Client: The target is a winged helix-turn-helix transcriptional regulator from the Bacteroidota/Chlorobiota group.

Target sequence: MPVTKKQPIKKEECTQYMLPLRDALNVLSGKWKIIILLALSMKDYRFKELQGEIDGIAAKMLSKELKELEENELIKRTVYDTMPIAIVYSITPYGKSLENVIEELRKWGLKHRKRIIKPVGGVIF

Starting minibinder: DRERELRREFNRDFDEFERALARLQRAVDRLSESPTRDSLERFERELERFKQALKRLARSFRRLVEYRRARRARRGDDDDDDDDD

Backbone model:
């Protein structure tokens, strides 16, 4: 059984694995984005409805946050050609996948631990 | 009242989520800069804390929203979507 106290991992390789996680966490940073995503995971909302569900958010801030979430493809803005015109916000399948991201991070951490942290230092008896 | 209690739970869980997110972000940076047993163990602890904080936040938010909807329905306000000015 090979005894490996530590397999050095190149910093660049670790950065490549962690960079997508950093990007995902940065998207969630900010006071309101996670609350907006939680609301939209429950149902589709019009702007005023969504503002009413989120205590204390100003309309200008909600508009900004929705634009950023849409740019990151976490939500979708749909315009219905009705009288009057209806604009509805909904979460995307990508936005819903946050729980899967957490599970994949756990799986990666377990695989990484097996590479770095070995059972008792190669002495089997 | 009941809604105020639910709002307090939500606000507490939101504060915990924000702290857990910040801690996880720092743990990711440490692991990226110095991949060691210590930095990996920190990352795993903070990931688990973040997971639990997110689950609590989602639960308390859902309870608050569902309570508000149920209260509207009991009062006979079936037109809660009629704010289409």
């Amino acid at each position: 059984m090979p005894v490996t106290k530590k397999q050095p991992i190149k910093k660049e390789e670790c950065t490549q694995y962690m960079l997508p996680l950093r990007d995902a966490l940065n998207v969630l940073s900010g006071k309101w984005k996670i609350i907006i995503l939680l609301a939209l995971s429950m149902k589709d909302y019009r702007f005023k409805e969504l503002q009413g569900e989120i205590d204390g958010i100003a309309a200008k801030m909600l508009s900004k946050e929705l634009k950023e979430l849409e740019e990151n493809e976490l939500i979708k803005r749909t315009v219905y050609d009705t009288m009057p015109i209806a604009i509805v916000y909904s979460i995307t399948p990508y936005g819903k996948s946050l729980e899967n991201v957490i599970e994949e991070l756990r799986k990666w951490g377990l695989k990484h631990r097996k590479r770095i942290i070995k059972p008792v230092g190669g002495v089997i008896f | 009242d009941r809604e105020r209690e639910l709002r307090r739970e939500f606000n507490r869980d939101f504060d915990e989520f924000e702290r857990a997110l910040a801690r996880l972000q720092r743990a990711v940076d440490r692991l990226s800069e110095s991949p060691t047993r210590d930095s990996l163990e920190r990352f795993e602890r903070e990931l688990e804390r973040f997971k639990q904080a997110l689950k609590r936040l989602a639960r308390s938010f859902r309870r608050l929203v569902e309570y508000r909807r149920a209260r509207r329905a009991r009062r006979g306000d079936d037109d809660d979507d009629d704010d289409d000015d």

Consultant: All structures and binding outcomes discussed here are computed predictions, not measurements.

Client: What does the binder mutation F14N do?

Consultant: Predicted binding is improved, and this variant becomes the running best. F14 rests against target K31 and I35, which the smaller asparagine only grazes. Elsewhere, binder Q25 gains a hydrogen bond to target S29. Losing packing does not itself explain a gain, but removing the ring may let the first helix settle better.

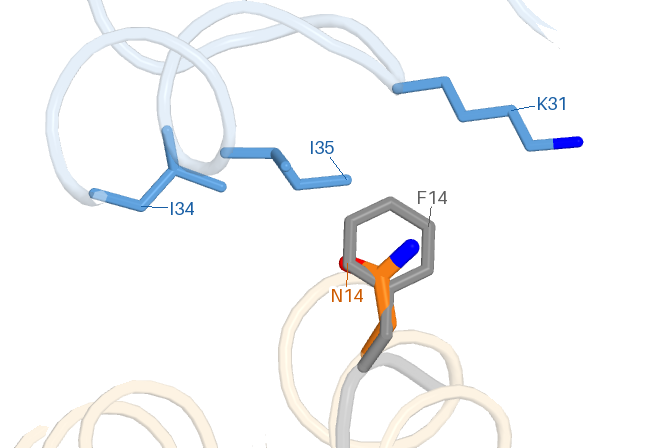
F14N beside target K31, I34 and I35, with the old side chain gray, the new one orange and target residues blue. In every panel, a dashed line is a polar contact in that particular model; a bond that most other predictions lack is treated as absent in the text.

Client: With N14 kept, what about F17Y+L24F+E33D+A58I?

Consultant: That is expected to reduce affinity. Binder positions 17 and 24 still lie against target I34 and L25, D33 stays marginal, and I58 adds packing with target L38. Binder S32 also gains contacts, so the interactions offer no clear reason for the decline.

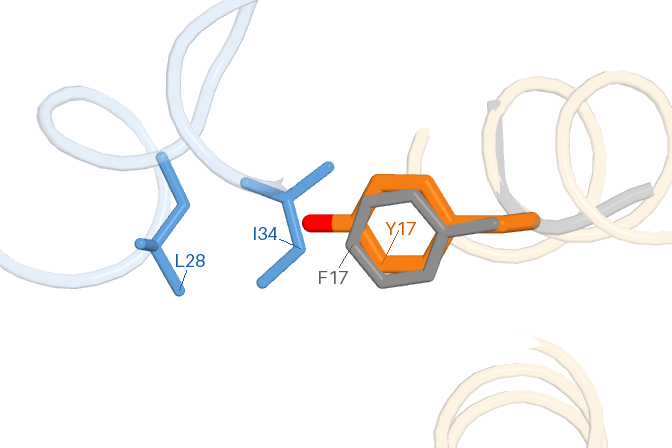
F17Y with target L28 and I34.

Client: How does L24M+S32R+E33S+E44T fare?

Consultant: By the model, it is far less likely to bind. Binder S32 hydrogen-bonds to target R22, whereas R32 puts a like charge beside it. E44T trades a salt bridge with target R113 for contact with L110. Both electrostatic changes plausibly hurt, though neither is isolated.

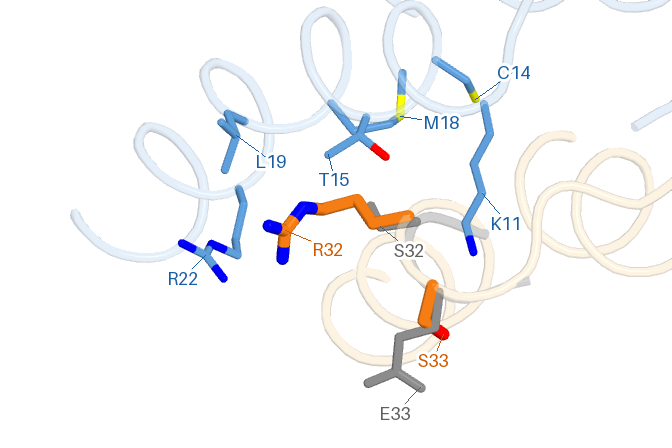
S32R+E33S near target K11, M18 and R22.

Client: And F10L+L24T+L54F+F61K?

Consultant: Predicted binding is sharply reduced. Binder F61 covers target I35, L38, A39 and M42. Lysine gains a salt bridge to target E53 but gives up I35 and M42, while binder L10 hardly reaches I35. Uncovering this hydrophobic patch may cost more than the new salt bridge and the wider packing of binder F54 repay.

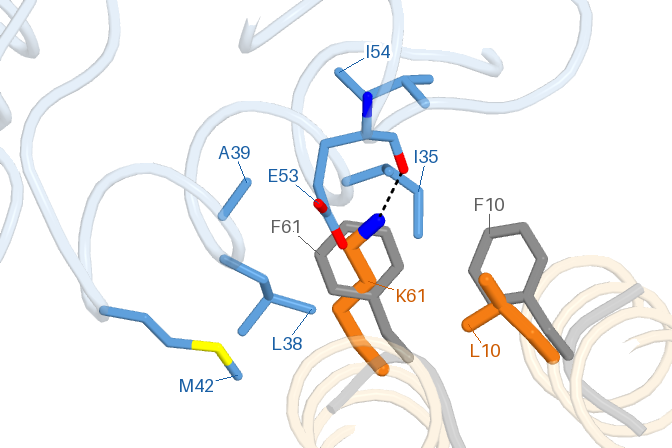
F61K+F10L with target I35, L38, A39, M42 and E53.

Client: What happens with F10I+P35A+A58I+R68Y?

Consultant: It is predicted to destabilize the complex greatly. In the running best, binder F10 meets target I35, binder P35 in the loop meets target I9, and binder R68 bonds to target D55 and the E53 backbone. The variant cannot be placed reliably on the target, so there are no new contacts to show which loss matters.

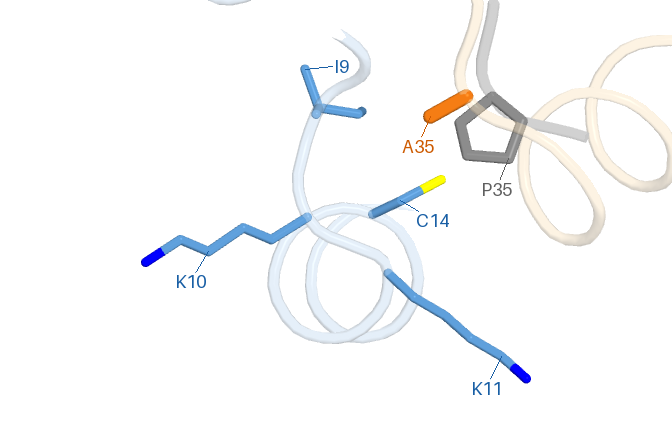
The site of P35A, near target I9, K10, K11 and C14.

Client: What about R7K alone?

Consultant: Predicted binding is essentially unchanged, so R7 stays. Arginine only brushes target D55 here, and lysine forms a salt bridge with it. Such pairs often add little when water competes for the charges.

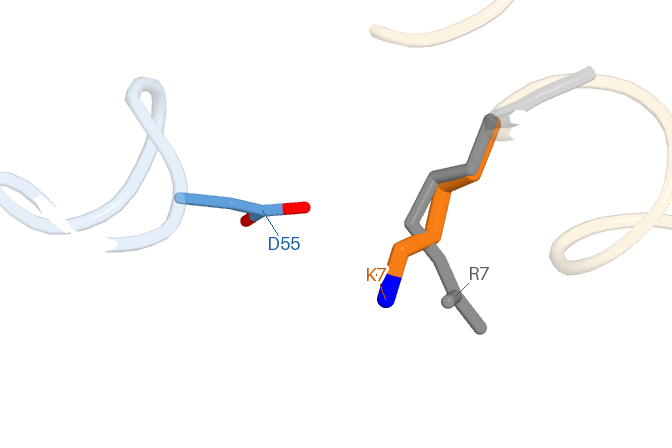
R7K beside target D55.

Client: How does L21S+S32L+F50Y+K51G compare?

Consultant: It is about level by the score and is not kept. Binder L32 exchanges serine's hydrogen bond for packing against target T15, M18, L19 and R22, and binder Y50 reaches target L25. However, L21S gives up target L25 and L28, and K51G gives up target I102. Gains and losses may cancel.

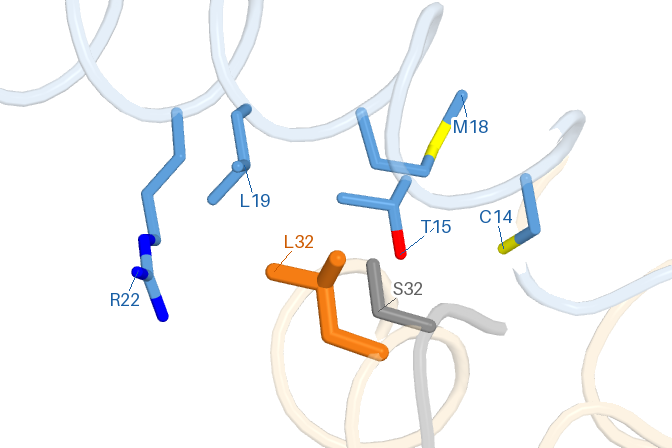
S32L with target T15, M18, L19 and R22.

Client: And L31M+S32L+E44Q+K51G?

Consultant: This variant is expected to enhance affinity and becomes the running best. Binder M31 reaches target C14 as well as M18. Binder L32 spreads over target T15, M18, L19 and R22, with a backbone hydrogen bond to K11. Binder Q44 loses the salt bridge to target R113 but still lies against it and hydrogen-bonds to the G109 backbone. K51G removes a positive charge near target R106. Fuller hydrophobic coverage and less repulsion are plausible causes, but no single mutation can take the credit.

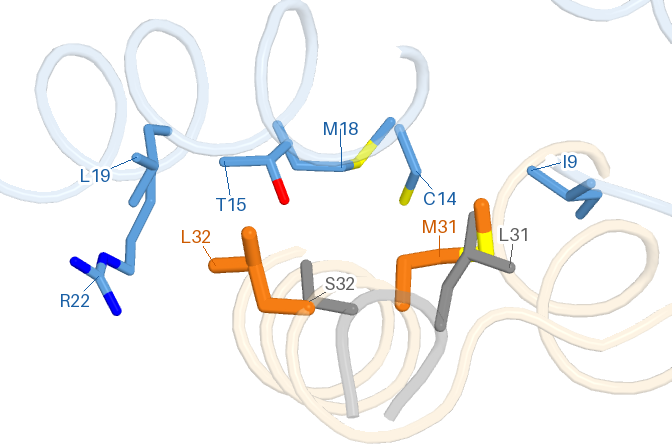
S32L+L31M with target C14, T15, M18, L19 and R22.

Client: Carrying those forward, what does F10H+L21Y+E33L+F61Q do?

Consultant: Predicted binding is reduced. Binder Q61 hydrogen-bonds to the target's I35 backbone but lacks the ring's contacts with A39 and M42. Binder Y21 bonds to the backbone of target L25 and S29, while binder Q25 loses its bond to S29. The new polar contacts may not make up for those losses.

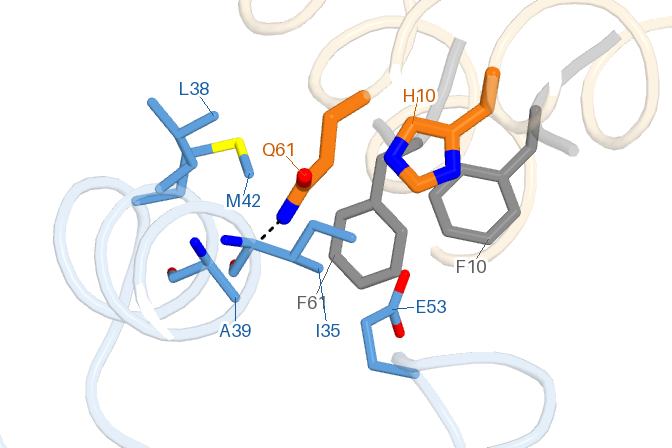
F61Q+F10H with target I35, L38, A39 and M42.

Client: What is the effect of E18M?

Consultant: The model finds it about as likely to bind, and it is set aside. The binder's glutamate skims target K31, while methionine leans on target G30, which has no side chain and probably offers little surface to bury.

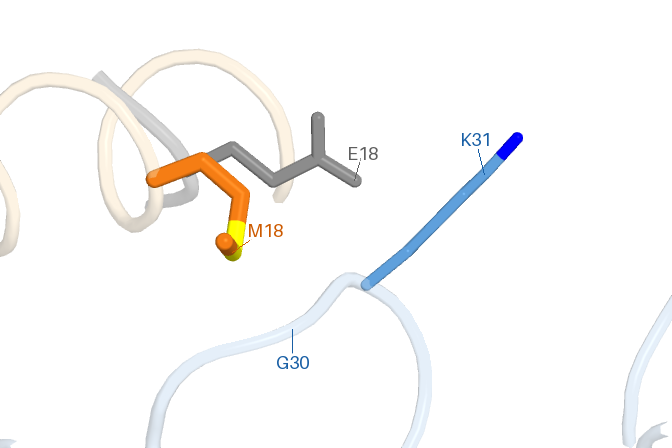
E18M beside target G30 and K31.

Client: And D29S?

Consultant: Expected affinity stays about the same, so D29 remains. Its salt bridge to target R22 is already absent in the running best, and serine makes no lasting contact, so there seems little to lose.

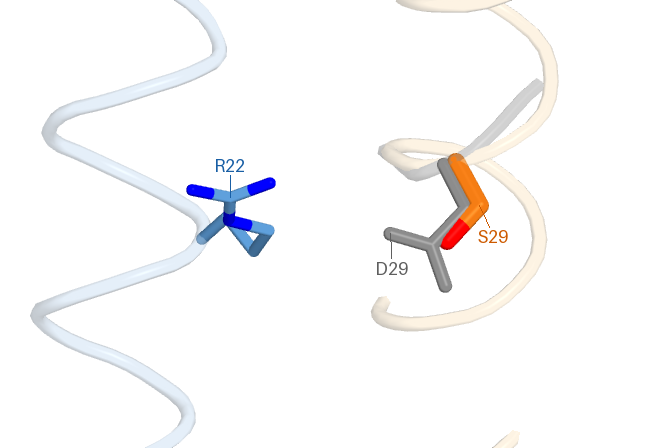
D29S near target R22.

Client: What does R7K do on the present running best?

Consultant: Predicted binding is again unchanged, and R7 is retained. This time both side chains form a salt bridge with target D55, suggesting that either positive residue serves.

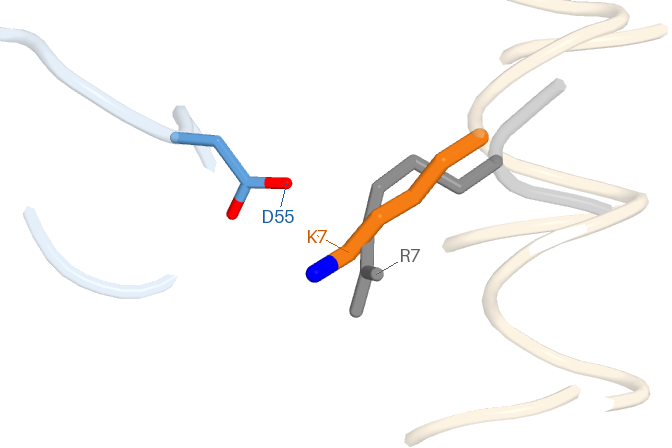
R7K with target D55.

Client: How about S39A?

Consultant: It is predicted neither to stabilize nor to destabilize the complex, and is not adopted. Neither serine nor alanine at this spot on the binder's second helix engages the target consistently.

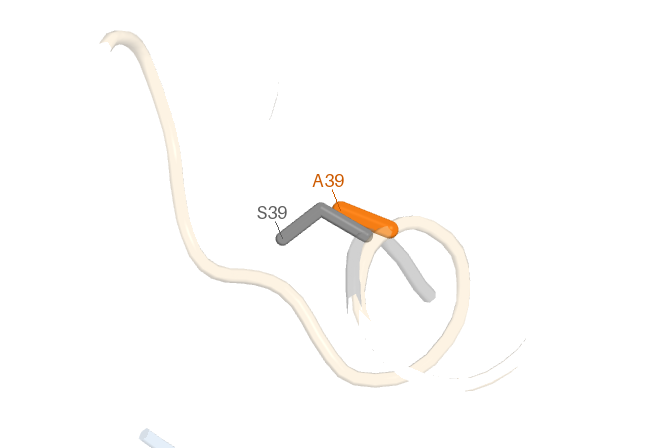
S39A, with no target residue near enough to draw.

Client: What comes of F17Y+F43N+A58S+F61Y?

Consultant: It is far inferior by the score. Binder F43 sits against target M18 and L21, which the small, polar asparagine scarcely reaches. Binder Y61 keeps target L38, A39 and M42 but loses I35, and binder Q44 and R68 lose their hydrogen bonds to the target backbone. Weaker packing at both ends of the second helix may explain the drop.

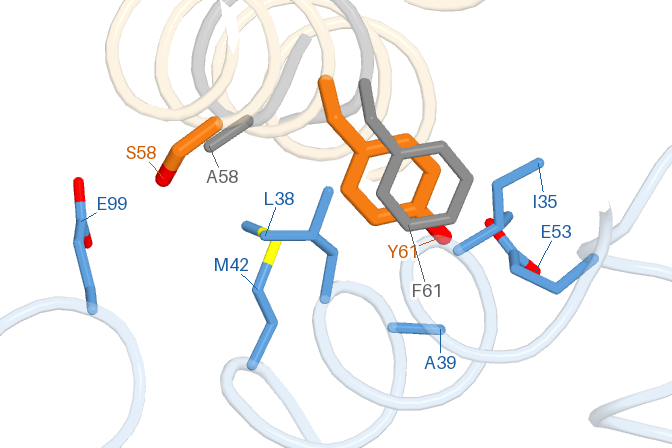
F61Y+A58S with target I35, L38, A39 and M42.

Client: And D29N+L32K+F43L+R69Q?

Consultant: A large loss of affinity is expected. Binder K32 abandons leucine's packing and sets a positive charge by target R22, echoing the earlier arginine. Binder L43 holds target M18 but not L21, and binder Q69 loses the hydrogen bond to target Y45. Repulsion and thinner packing probably both contribute.

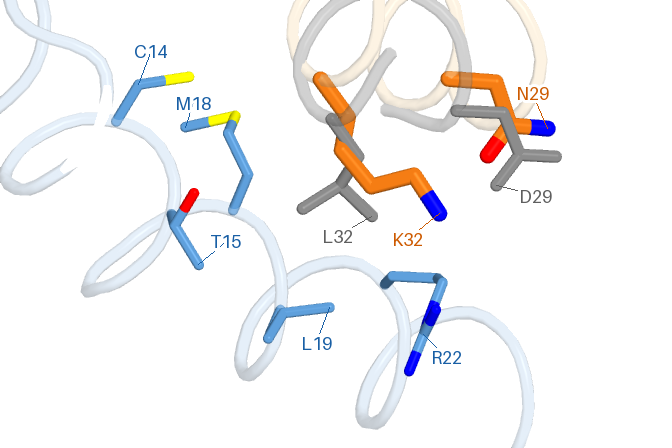
L32K+D29N with target T15, M18, L19 and R22.

Client: What about R37L+L47Y+L54W+R69H?

Consultant: The model makes it less likely to bind. Binder L37 picks up target V3, binder Y47 bonds to the target's L105 backbone, and binder W54 extends from target I34 to L38 and I102. Yet R69H loses target K43 and Y45, binder Q44 loses its bond to target G109, and binder L57 leaves target I34. The larger rings may displace their neighbors.

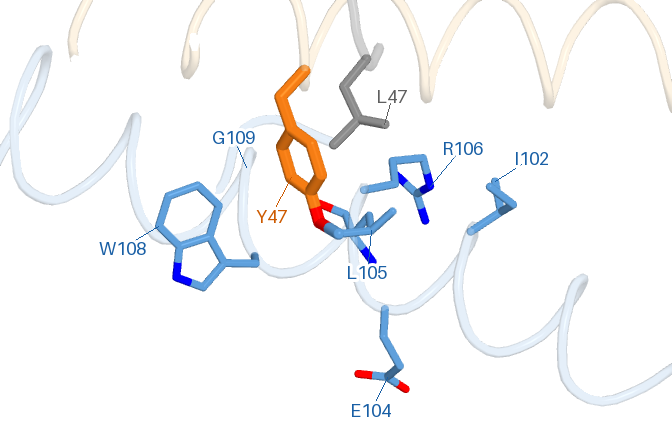
L47Y with target L105, R106 and G109.

Client: Which design is best overall?

Consultant: It is F14N+L31M+S32L+E44Q+K51G, with predicted binding greatly improved over the start.

Its sequence: DRERELRREFNRDNDEFERALARLQRAVDRMLESPTRDSLERFQRELERFGQALKRLARSFRRLVEYRRARRARRGDDDDDDDDD

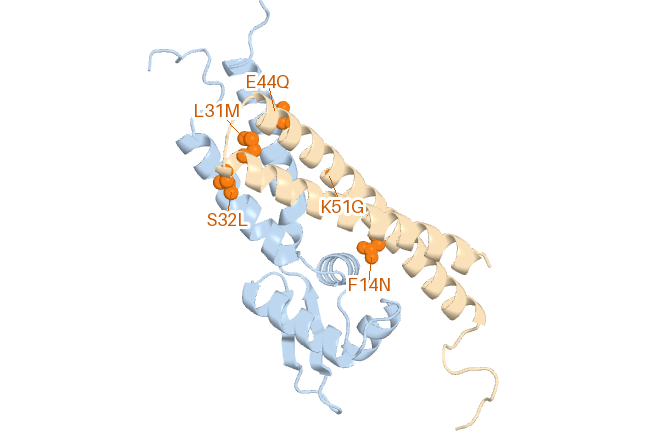
The final complex, with the target pale blue, the binder pale orange and side chains that differ from the start as orange spheres.

Client: So what does this target want from a binder?

Consultant: The predictions favor broad hydrophobic coverage from both helices. Binder V28, M31, L32 and F43 surround target M18. Binder L21, L24 and F50 cover target L25, binder F17, L54 and L57 cover target I34, and binder F61 spans target I35, L38, A39 and M42, helped at I35 by F10.

Polar contacts complete the modelled interface: binder R7 and R68 pair with target D55, binder Q25 bonds to target N26 and S29, and binder Q44 bonds to the target's G109 backbone. At binder position 14, asparagine is favored over phenylalanine, the only gain traced to a single mutation.

The predictions argue against a positive charge at binder position 32, next to target R22, and against smaller or more polar replacements for F43 and F61, though these lessons come from combined mutations. They favor preserving the existing packing over adding bulk or salt bridges at its expense.